# Designing a minibinder against a SnoaL-like polyketide cyclase

The site on this SnoaL-like polyketide cyclase from Erysiphaceae posed a mixed chemical problem. Aliphatic and aromatic side chains lay among glutamates, lysines and exposed backbone groups, so a binder had to cover nonpolar surface while leaving polar groups with partners or access to water. No assay was performed, and all structures and effects on binding were model predictions.

Target sequence: MVKNFYSPSSHKTTFLAYIEALNTHKPQTSTLDLSNYMHSELTVNNETYTLSEYETSLLKLMNAASDFHISVQKLVVEGPTVATRFLVTCTPEKQYMGYPPNGKRIEYAEHVFYRFNGTKCCEISALIDIRAVKRQLGDK

Starting minibinder, 65 residues: EIKVSDLLITSNEMVSLIFVEAFADQIKASPDDDSEEIRALRERLKERIERMNPMQKLFLKILLS

A model of the two together, with the target as the first chain:
Amino acid sequence: MVKNFYSPSSHKTTFLAYIEALNTHKPQTSTLDLSNYMHSELTVNNETYTLSEYETSLLKLMNAASDFHISVQKLVVEGPTVATRFLVTCTPEKQYMGYPPNGKRIEYAEHVFYRFNGTKCCEISALIDIRAVKRQLGDK
Amino acid sequence: EIKVSDLLITSNEMVSLIFVEAFADQIKASPDDDSEEIRALRERLKERIERMNPMQKLFLKILLS
Repeated sequence: MVKNFYSPSSHKTTFLAYIEALNTHKPQTSTLDLSNYMHSELTVNNETYTLSEYETSLLKLMNAASDFHISVQKLVVEGPTVATRFLVTCTPEKQYMGYPPNGKRIEYAEHVFYRFNGTKCCEISALIDIRAVKRQLGDK
Repeated sequence: EIKVSDLLITSNEMVSLIFVEAFADQIKASPDDDSEEIRALRERLKERIERMNPMQKLFLKILLS
């Protein structure tokens, strides 16, 4: 028996596959292709971007730390929405969110809401614990 | 010397700055590119900078210096 419908479990599966794609990406000079997870245009915090613009911005952040990793700590799915808390860990080798590297491994939380339209995400609302980043990189 | 640690920035301001910095870097990497894609990116960058509040503009100036 085969079921063909959009459900909370299919959005969960897509989201987790997206995170895995980020965690296993080999950045250096390669592009980041998120077209299996995201629409060709999406909003991030009420601003519209093409997928290429989103990919480029995310890749720049990921390339600043070769050990960039996302750990999903909490996940709630309600209708077309995936709400998550994840922990980012990395040891920046380049300027990271405006802060110069200081050799420290840092960790900070993000709370992010992803809204799906069909099988792909079209809207992202993100809060980043900037104070944690500032405290860990801004304190020498 | 200018220190980013002296600036207060919110999460939303930082998310916006991450994109703007990436746009600026992409434009710098393509100085002679006159494609529609790069022209659109320059226009989007100008629009984003015009909407920045004073703290974001100061932070961006430090980042790009």

The binder's first helix lay across the site, flanked by its N-terminal loop and its second and third helices. A script chose the mutations, and each mutant was compared with the template, meaning the best design up to that point. Below, target residues are labelled as such, and all others belong to the binder.

## The arginines of helix 2

R44I replaced an arginine that lay against target E53, formed a salt bridge with it and hydrogen-bonded to the backbone of target T48. The mutant was predicted to bind far worse and could not be placed reliably on the target. Isoleucine has neither a charge nor a side-chain hydrogen-bond donor, which probably made it a poor partner for this acidic edge.

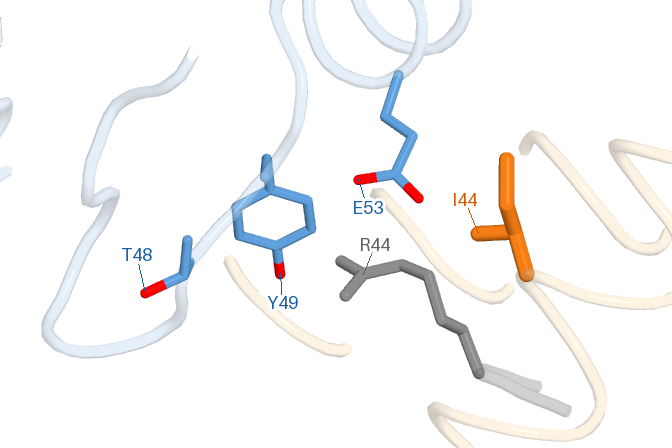
R44I is shown with target T48, Y49 and E53, with the old side chain in gray, the new one in orange and target residues in blue. Dashes in these pictures mark polar contacts in a single prediction; the text counts only contacts that most of the models share.

One turn along the helix, R48W exchanged an arginine that rested on target E47 and Y49 and hydrogen-bonded to that tyrosine. The mutation was predicted to be harmful. No dependable binding arrangement emerged, but a rigid, neutral indole may have been ill suited to a place held by a flexible cation.

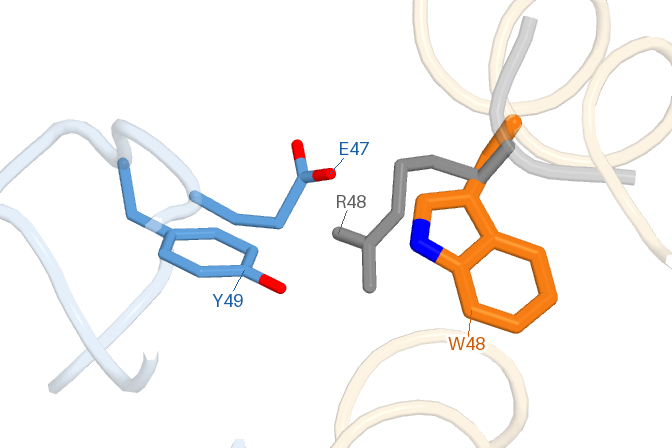
R48W is shown beside target E47 and Y49.

## The N-terminal loop and the adjoining helical face

L7I changed a loop leucine whose backbone hydrogen-bonded to target K134. This mutant was superior by the score and became the template. I7 only grazed target K134, and S11 lost its packing against target L127, so the contacts did not explain the gain.

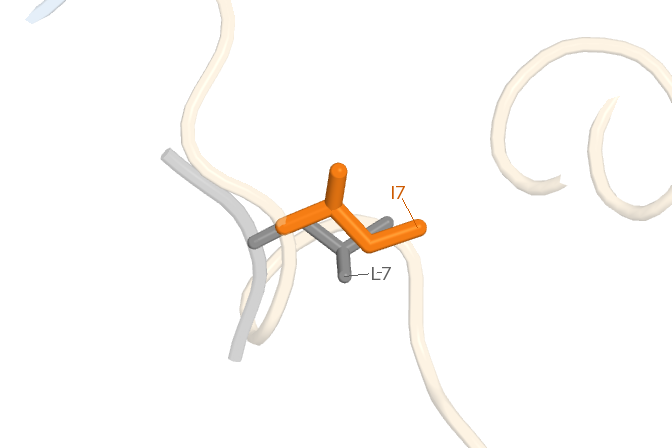
L7I is shown with no target residue near enough to draw.

The next mutant combined I9V, at a loop residue that brushed target I130, with I18F, at a helix 1 residue that sat against target M97. It was predicted to bind worse. V9 and F18 kept the same contacts as their predecessors, leaving the cause unclear and neither mutation individually to blame.

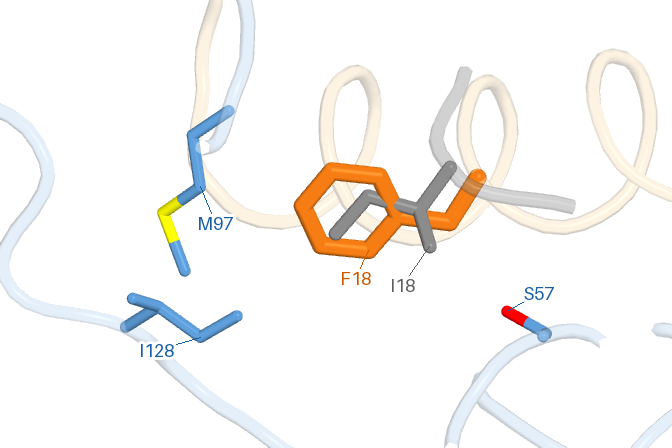
I18F is shown among target S57, M97 and I128.

M14W and R44Y were made together. M14 had nestled against target M97 and I130, while R44 held its salt bridge to target E53 and its hydrogen bond to the target T48 backbone. The pair was predicted to be very harmful, and the modelled complex was uncertain. Losing the arginine might have sufficed, as with R44I, so tolerance for tryptophan at position 14 remained unknown.

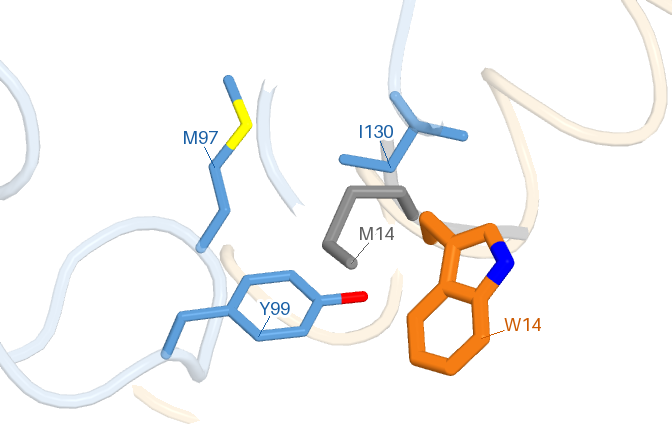
M14W is shown with target M97, Y99 and I130, with the mutant laid onto the template's pose.

S11V was paired with R51L. S11, in helix 1, touched target I128 and hydrogen-bonded to its backbone, and R51, in helix 2, formed a salt bridge with target E47. The mutant was far inferior by the score and had no trustworthy placement. Both mutations put hydrocarbon where a polar interaction had been, and either could have caused the decline.

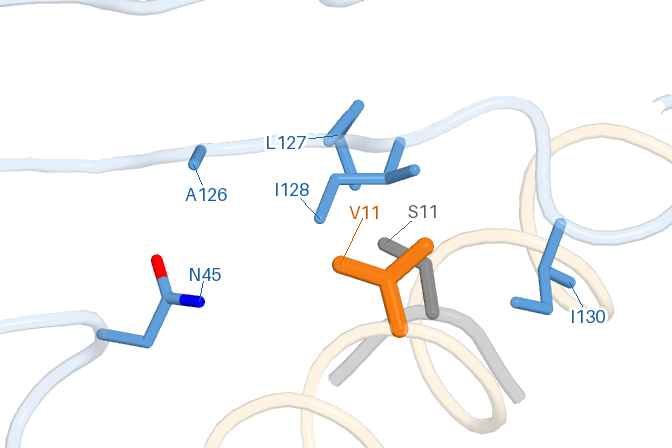
S11V is shown with target N45, A126, L127, I128 and I130.

I9L altered the loop isoleucine that lightly touched target I130. It was predicted to be helpful and was carried forward. L9 itself still made only a glancing contact, but L8 now lay against target R131 and K134, and S11 regained target L127. Moving the side-chain branch away from the backbone may have let the loop settle more closely.

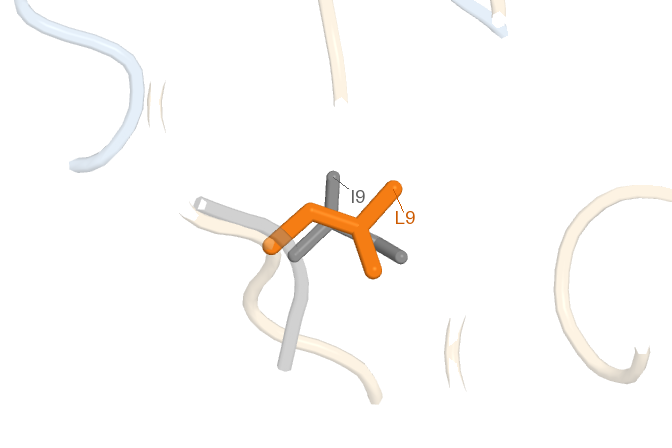
I9L is shown without target residues, as none lay close enough.

S5F and F23S changed separate parts of the interface. S5, in the loop, touched target G138 and made a backbone hydrogen bond to target K134, while F23, in helix 1, leaned on target Y49 and E53. The mutant was predicted to bind far better and became the template.

F5 kept the hydrogen bond and spread over target Y99, P100, L137 and G138, whereas S23 scarcely reached target E53. F19 and L41 gained packing against target E53, and A22 against target T56. R44 lost its packing on target E53 and its hydrogen bond to target T48, and R48 lost its hydrogen bond to target Y49. The new ring may have buried useful surface, or the smaller residue at 23 may have let the helices seat better, but neither mutation was tested alone.

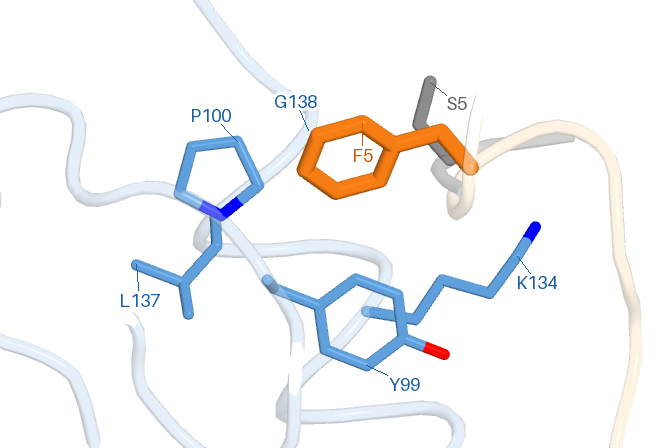
S5F is shown with target Y99, P100, K134, L137 and G138.

## Helices 1 and 2 and the loop's outer contact

N12G and L41I replaced a helix 1 asparagine that hydrogen-bonded to target N45 and a helix 2 leucine that touched target E53. Together they were predicted to be very harmful, and the binder's position became uncertain. Glycine removes the amide and tends to loosen helices, while isoleucine branches closer to the backbone than leucine. Either change could have mattered.

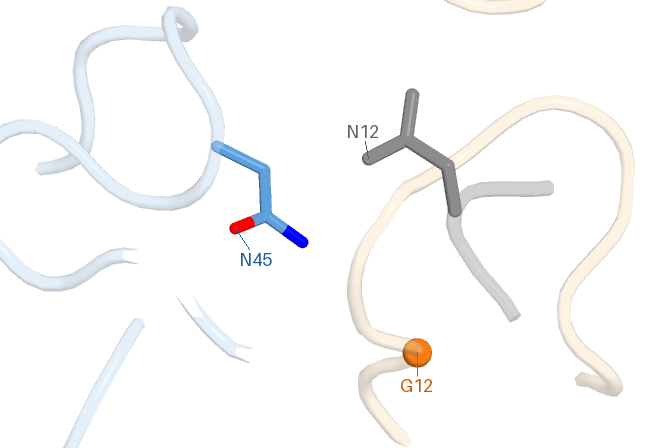
N12G is shown near target N45, with the mutant superimposed on the template's pose.

I49K changed a helix 2 residue that had no consistent contact with the target. The mutant was inferior by the score. K49 had no such contact either, so the interface offered no explanation, though the charge may have disturbed the binder's own packing.

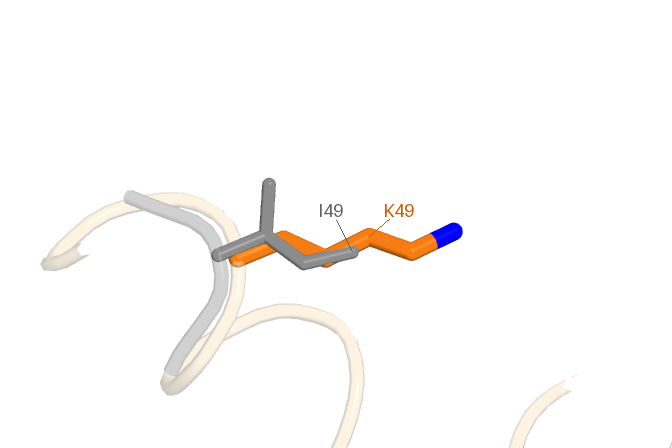
I49K is shown with no target residue within drawing range.

I18E put a carboxylate in place of the isoleucine resting on target M97. Binding was predicted to be worse. E18 only skimmed target S57 and M97, and I128 of the target lost its contact with binder V15, although N12 gained packing against target N45. A charged group was probably costly to bury on this largely nonpolar patch.

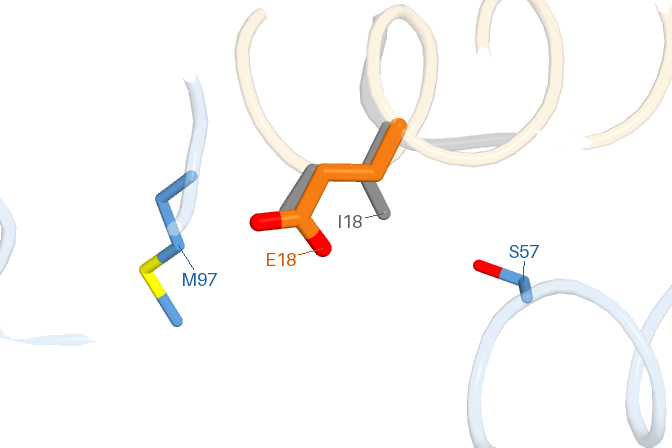
I18E is shown beside target S57 and M97.

F5N came with R48M. F5 had covered target Y99, P100, L137 and G138. In this template, R48 lay on target Y49, hydrogen-bonded to the target T48 backbone and formed a salt bridge with target E53. The combination was predicted to be harmful. N5 retained only the backbone hydrogen bond to target K134, and M48 hardly touched target Y49, while R44 picked up the bond to target T48. Lost loop packing and lost charge pairing were both plausible causes.

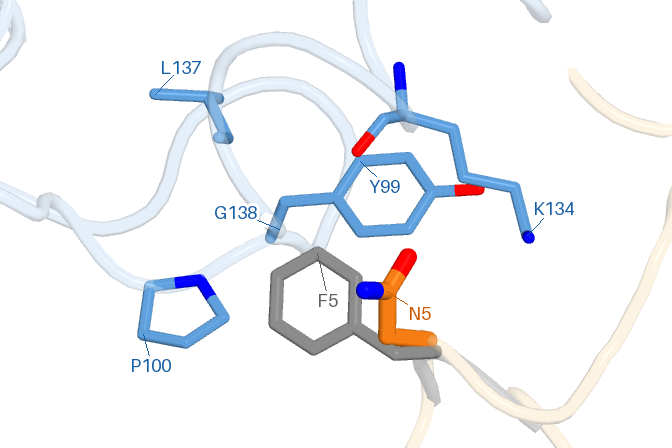
F5N is shown with target Y99, P100, K134, L137 and G138.

I18M and F19P altered neighbours in helix 1, where I18 touched target M97 and F19 sat among target V44, Y49, E53, Y54 and S57. This mutant was predicted to bind far worse, and no reliable complex was obtained. Proline was the likelier culprit, since it removes a well-surrounded ring and interrupts helical hydrogen bonding, but its effect was not isolated.

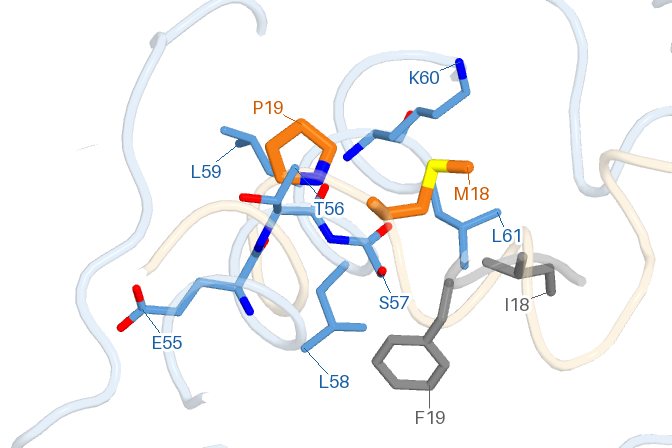
F19P and I18M are shown on the template's pose beside target residues E55 through L61.

F5Q, made alone, replaced the ring lying across target Y99, P100, L137 and G138. It was predicted to be harmless but brought no gain, so the template kept F5. Q5 touched target P100 and preserved the backbone hydrogen bond to target K134. The ring's broader contact was apparently dispensable, which cautioned against crediting S5F alone for the earlier improvement.

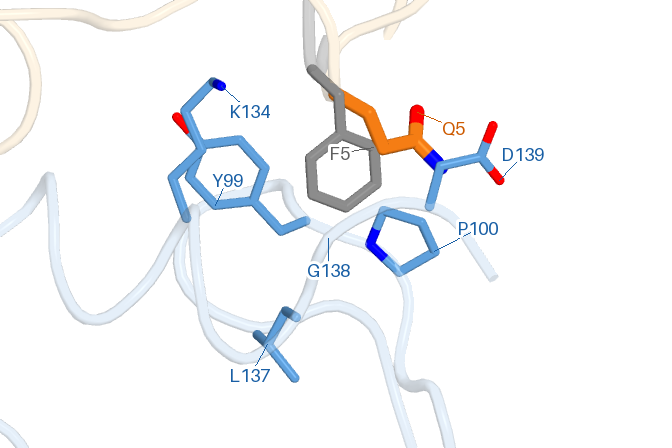
F5Q is shown with target Y99, P100, K134, L137, G138 and D139.

## The nonpolar centre and its polar borders

V15I and I18M changed helix 1 residues that rested on target I128 and M97, respectively. The mutant was superior by the score, and both mutations entered the template. With the old contacts intact, I15 also reached target A126 and M18 also reached target L61. An extra methyl group and a longer, flexible chain probably filled the nonpolar centre more fully, though their contributions could not be separated.

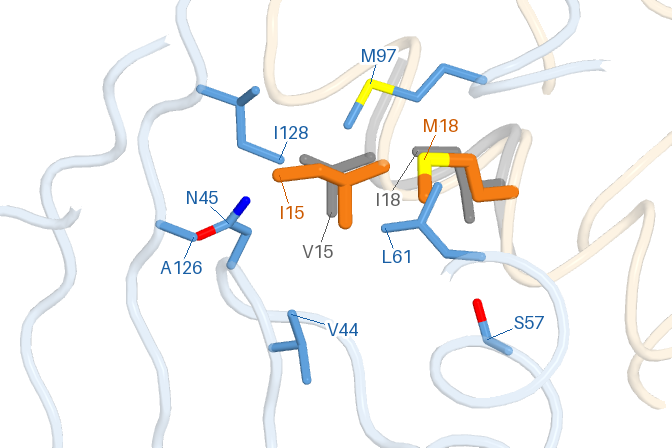
V15I and I18M are shown with target V44, N45, S57, L61, M97, A126 and I128.

R44K substituted lysine for the arginine paired with target E53. The mutant was predicted to bind worse. K44 lost the salt bridge and merely brushed target T48, and new hydrogen bonds from S23 to target E53 and from Q26 to target S52 did not compensate. Positive charge alone seemed insufficient here, perhaps because the pairing needed arginine's reach and broad guanidinium group.

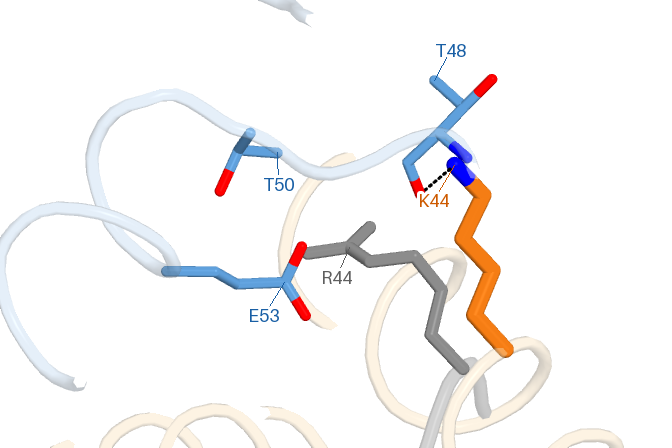
R44K is shown beside target T48, T50 and E53.

F5R and F19N replaced two phenylalanines, the first on target Y99, P100, L137 and G138, and the second among target V44, Y49, E53, Y54 and S57. The result was far inferior by the score. R5 kept just the backbone hydrogen bond to target K134, and N19 touched and hydrogen-bonded to target Y49 alone. E21 lost its packing against target K60, while S23 and Q26 gained hydrogen bonds to target E53 and S52, respectively. Because position 5 had tolerated glutamine, the lost ring at 19 was the stronger suspect, although arginine near target K134 might also have been unfavorable.

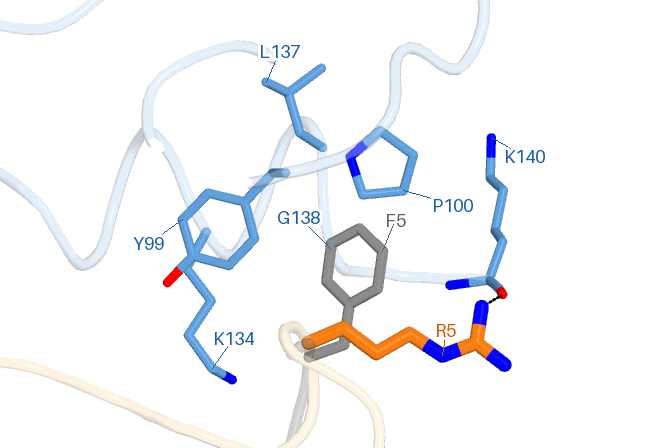
F5R is shown with target Y99, P100, K134, L137, G138 and K140.

F5Q was then made in the template carrying I15 and M18, where F5 still covered target Y99, P100, L137 and G138. Predicted binding was about the same, and F5 stayed. Q5 again kept contact with target P100 and the backbone hydrogen bond to target K134, which may have been enough at this position.

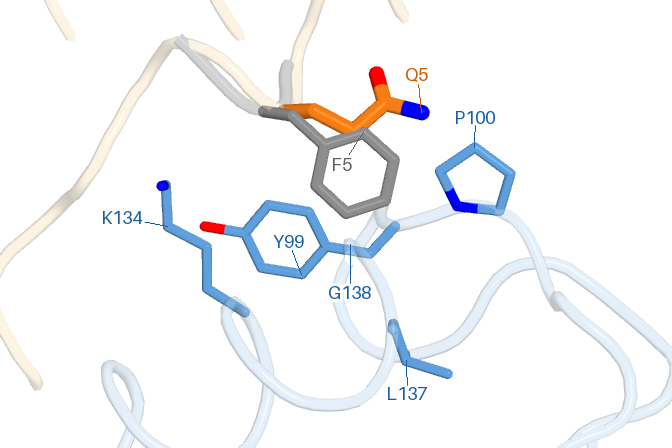
F5Q is shown among target Y99, P100, K134, L137 and G138.

S11F replaced the serine that lay against target L127 and I128 and hydrogen-bonded to the latter's backbone. The mutation was predicted to be very harmful. F11 touched only target L127, and the hydrogen bond was gone. M14 lost target M97 and I15 lost target A126, while L63 gained a contact with target Q95. The ring probably had too little room against the target strand and displaced helix 1.

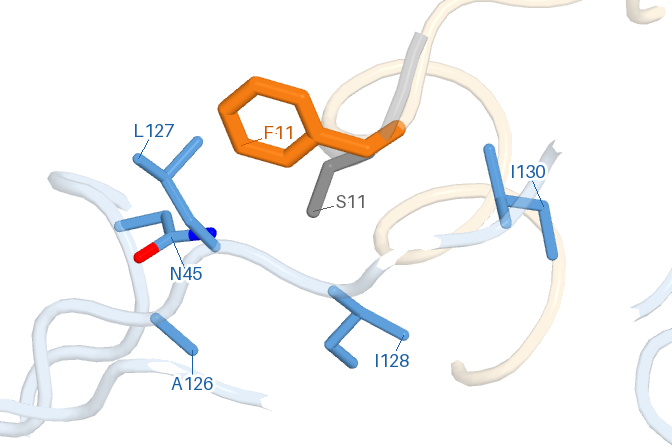
S11F is shown with target N45, A126, L127, I128 and I130.

## The interface as a whole

The best design carried S5F, L7I, I9L, V15I, I18M and F23S. It was predicted to bind far better than the starting design, and its interface was modelled with confidence.

Final sequence: EIKVFDILLTSNEMISLMFVEASADQIKASPDDDSEEIRALRERLKERIERMNPMQKLFLKILLS

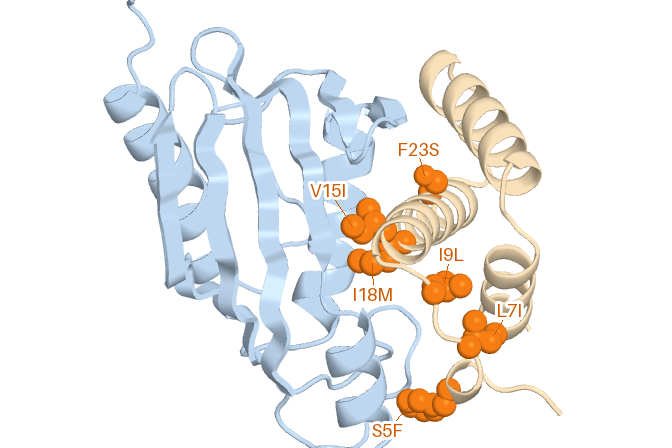
The final complex is shown with the target in pale blue, the binder in pale orange and the side chains that differ from the start as orange spheres.

The predictions favored a binder whose first helix presented a fitted nonpolar face: F19 among target V44, Y49 and Y54, I15 against target A126 and I128, and M14 and M18 around target M97. Beside that face, they favored a small polar residue at 11, able to hydrogen-bond to the target I128 backbone. On the acidic edge, they favored arginine at 44, even over lysine, and at 48, both paired with target E53. Support for F19, for N12 beside target N45 and for R51 beside target E47 was less direct, since each was changed only in double mutants.

In the loop, the predictions preferred I7 and L9, and accepted either phenylalanine or glutamine at 5 with the backbone bonded to target K134. Serine at 23 belonged to a strongly favored pair, though its own contribution was unresolved. The predictions argued against bulk at 11, negative charge at 18, proline or a small polar residue at 19, lysine at 49, and giving up the helix 2 arginines that faced the target's glutamates.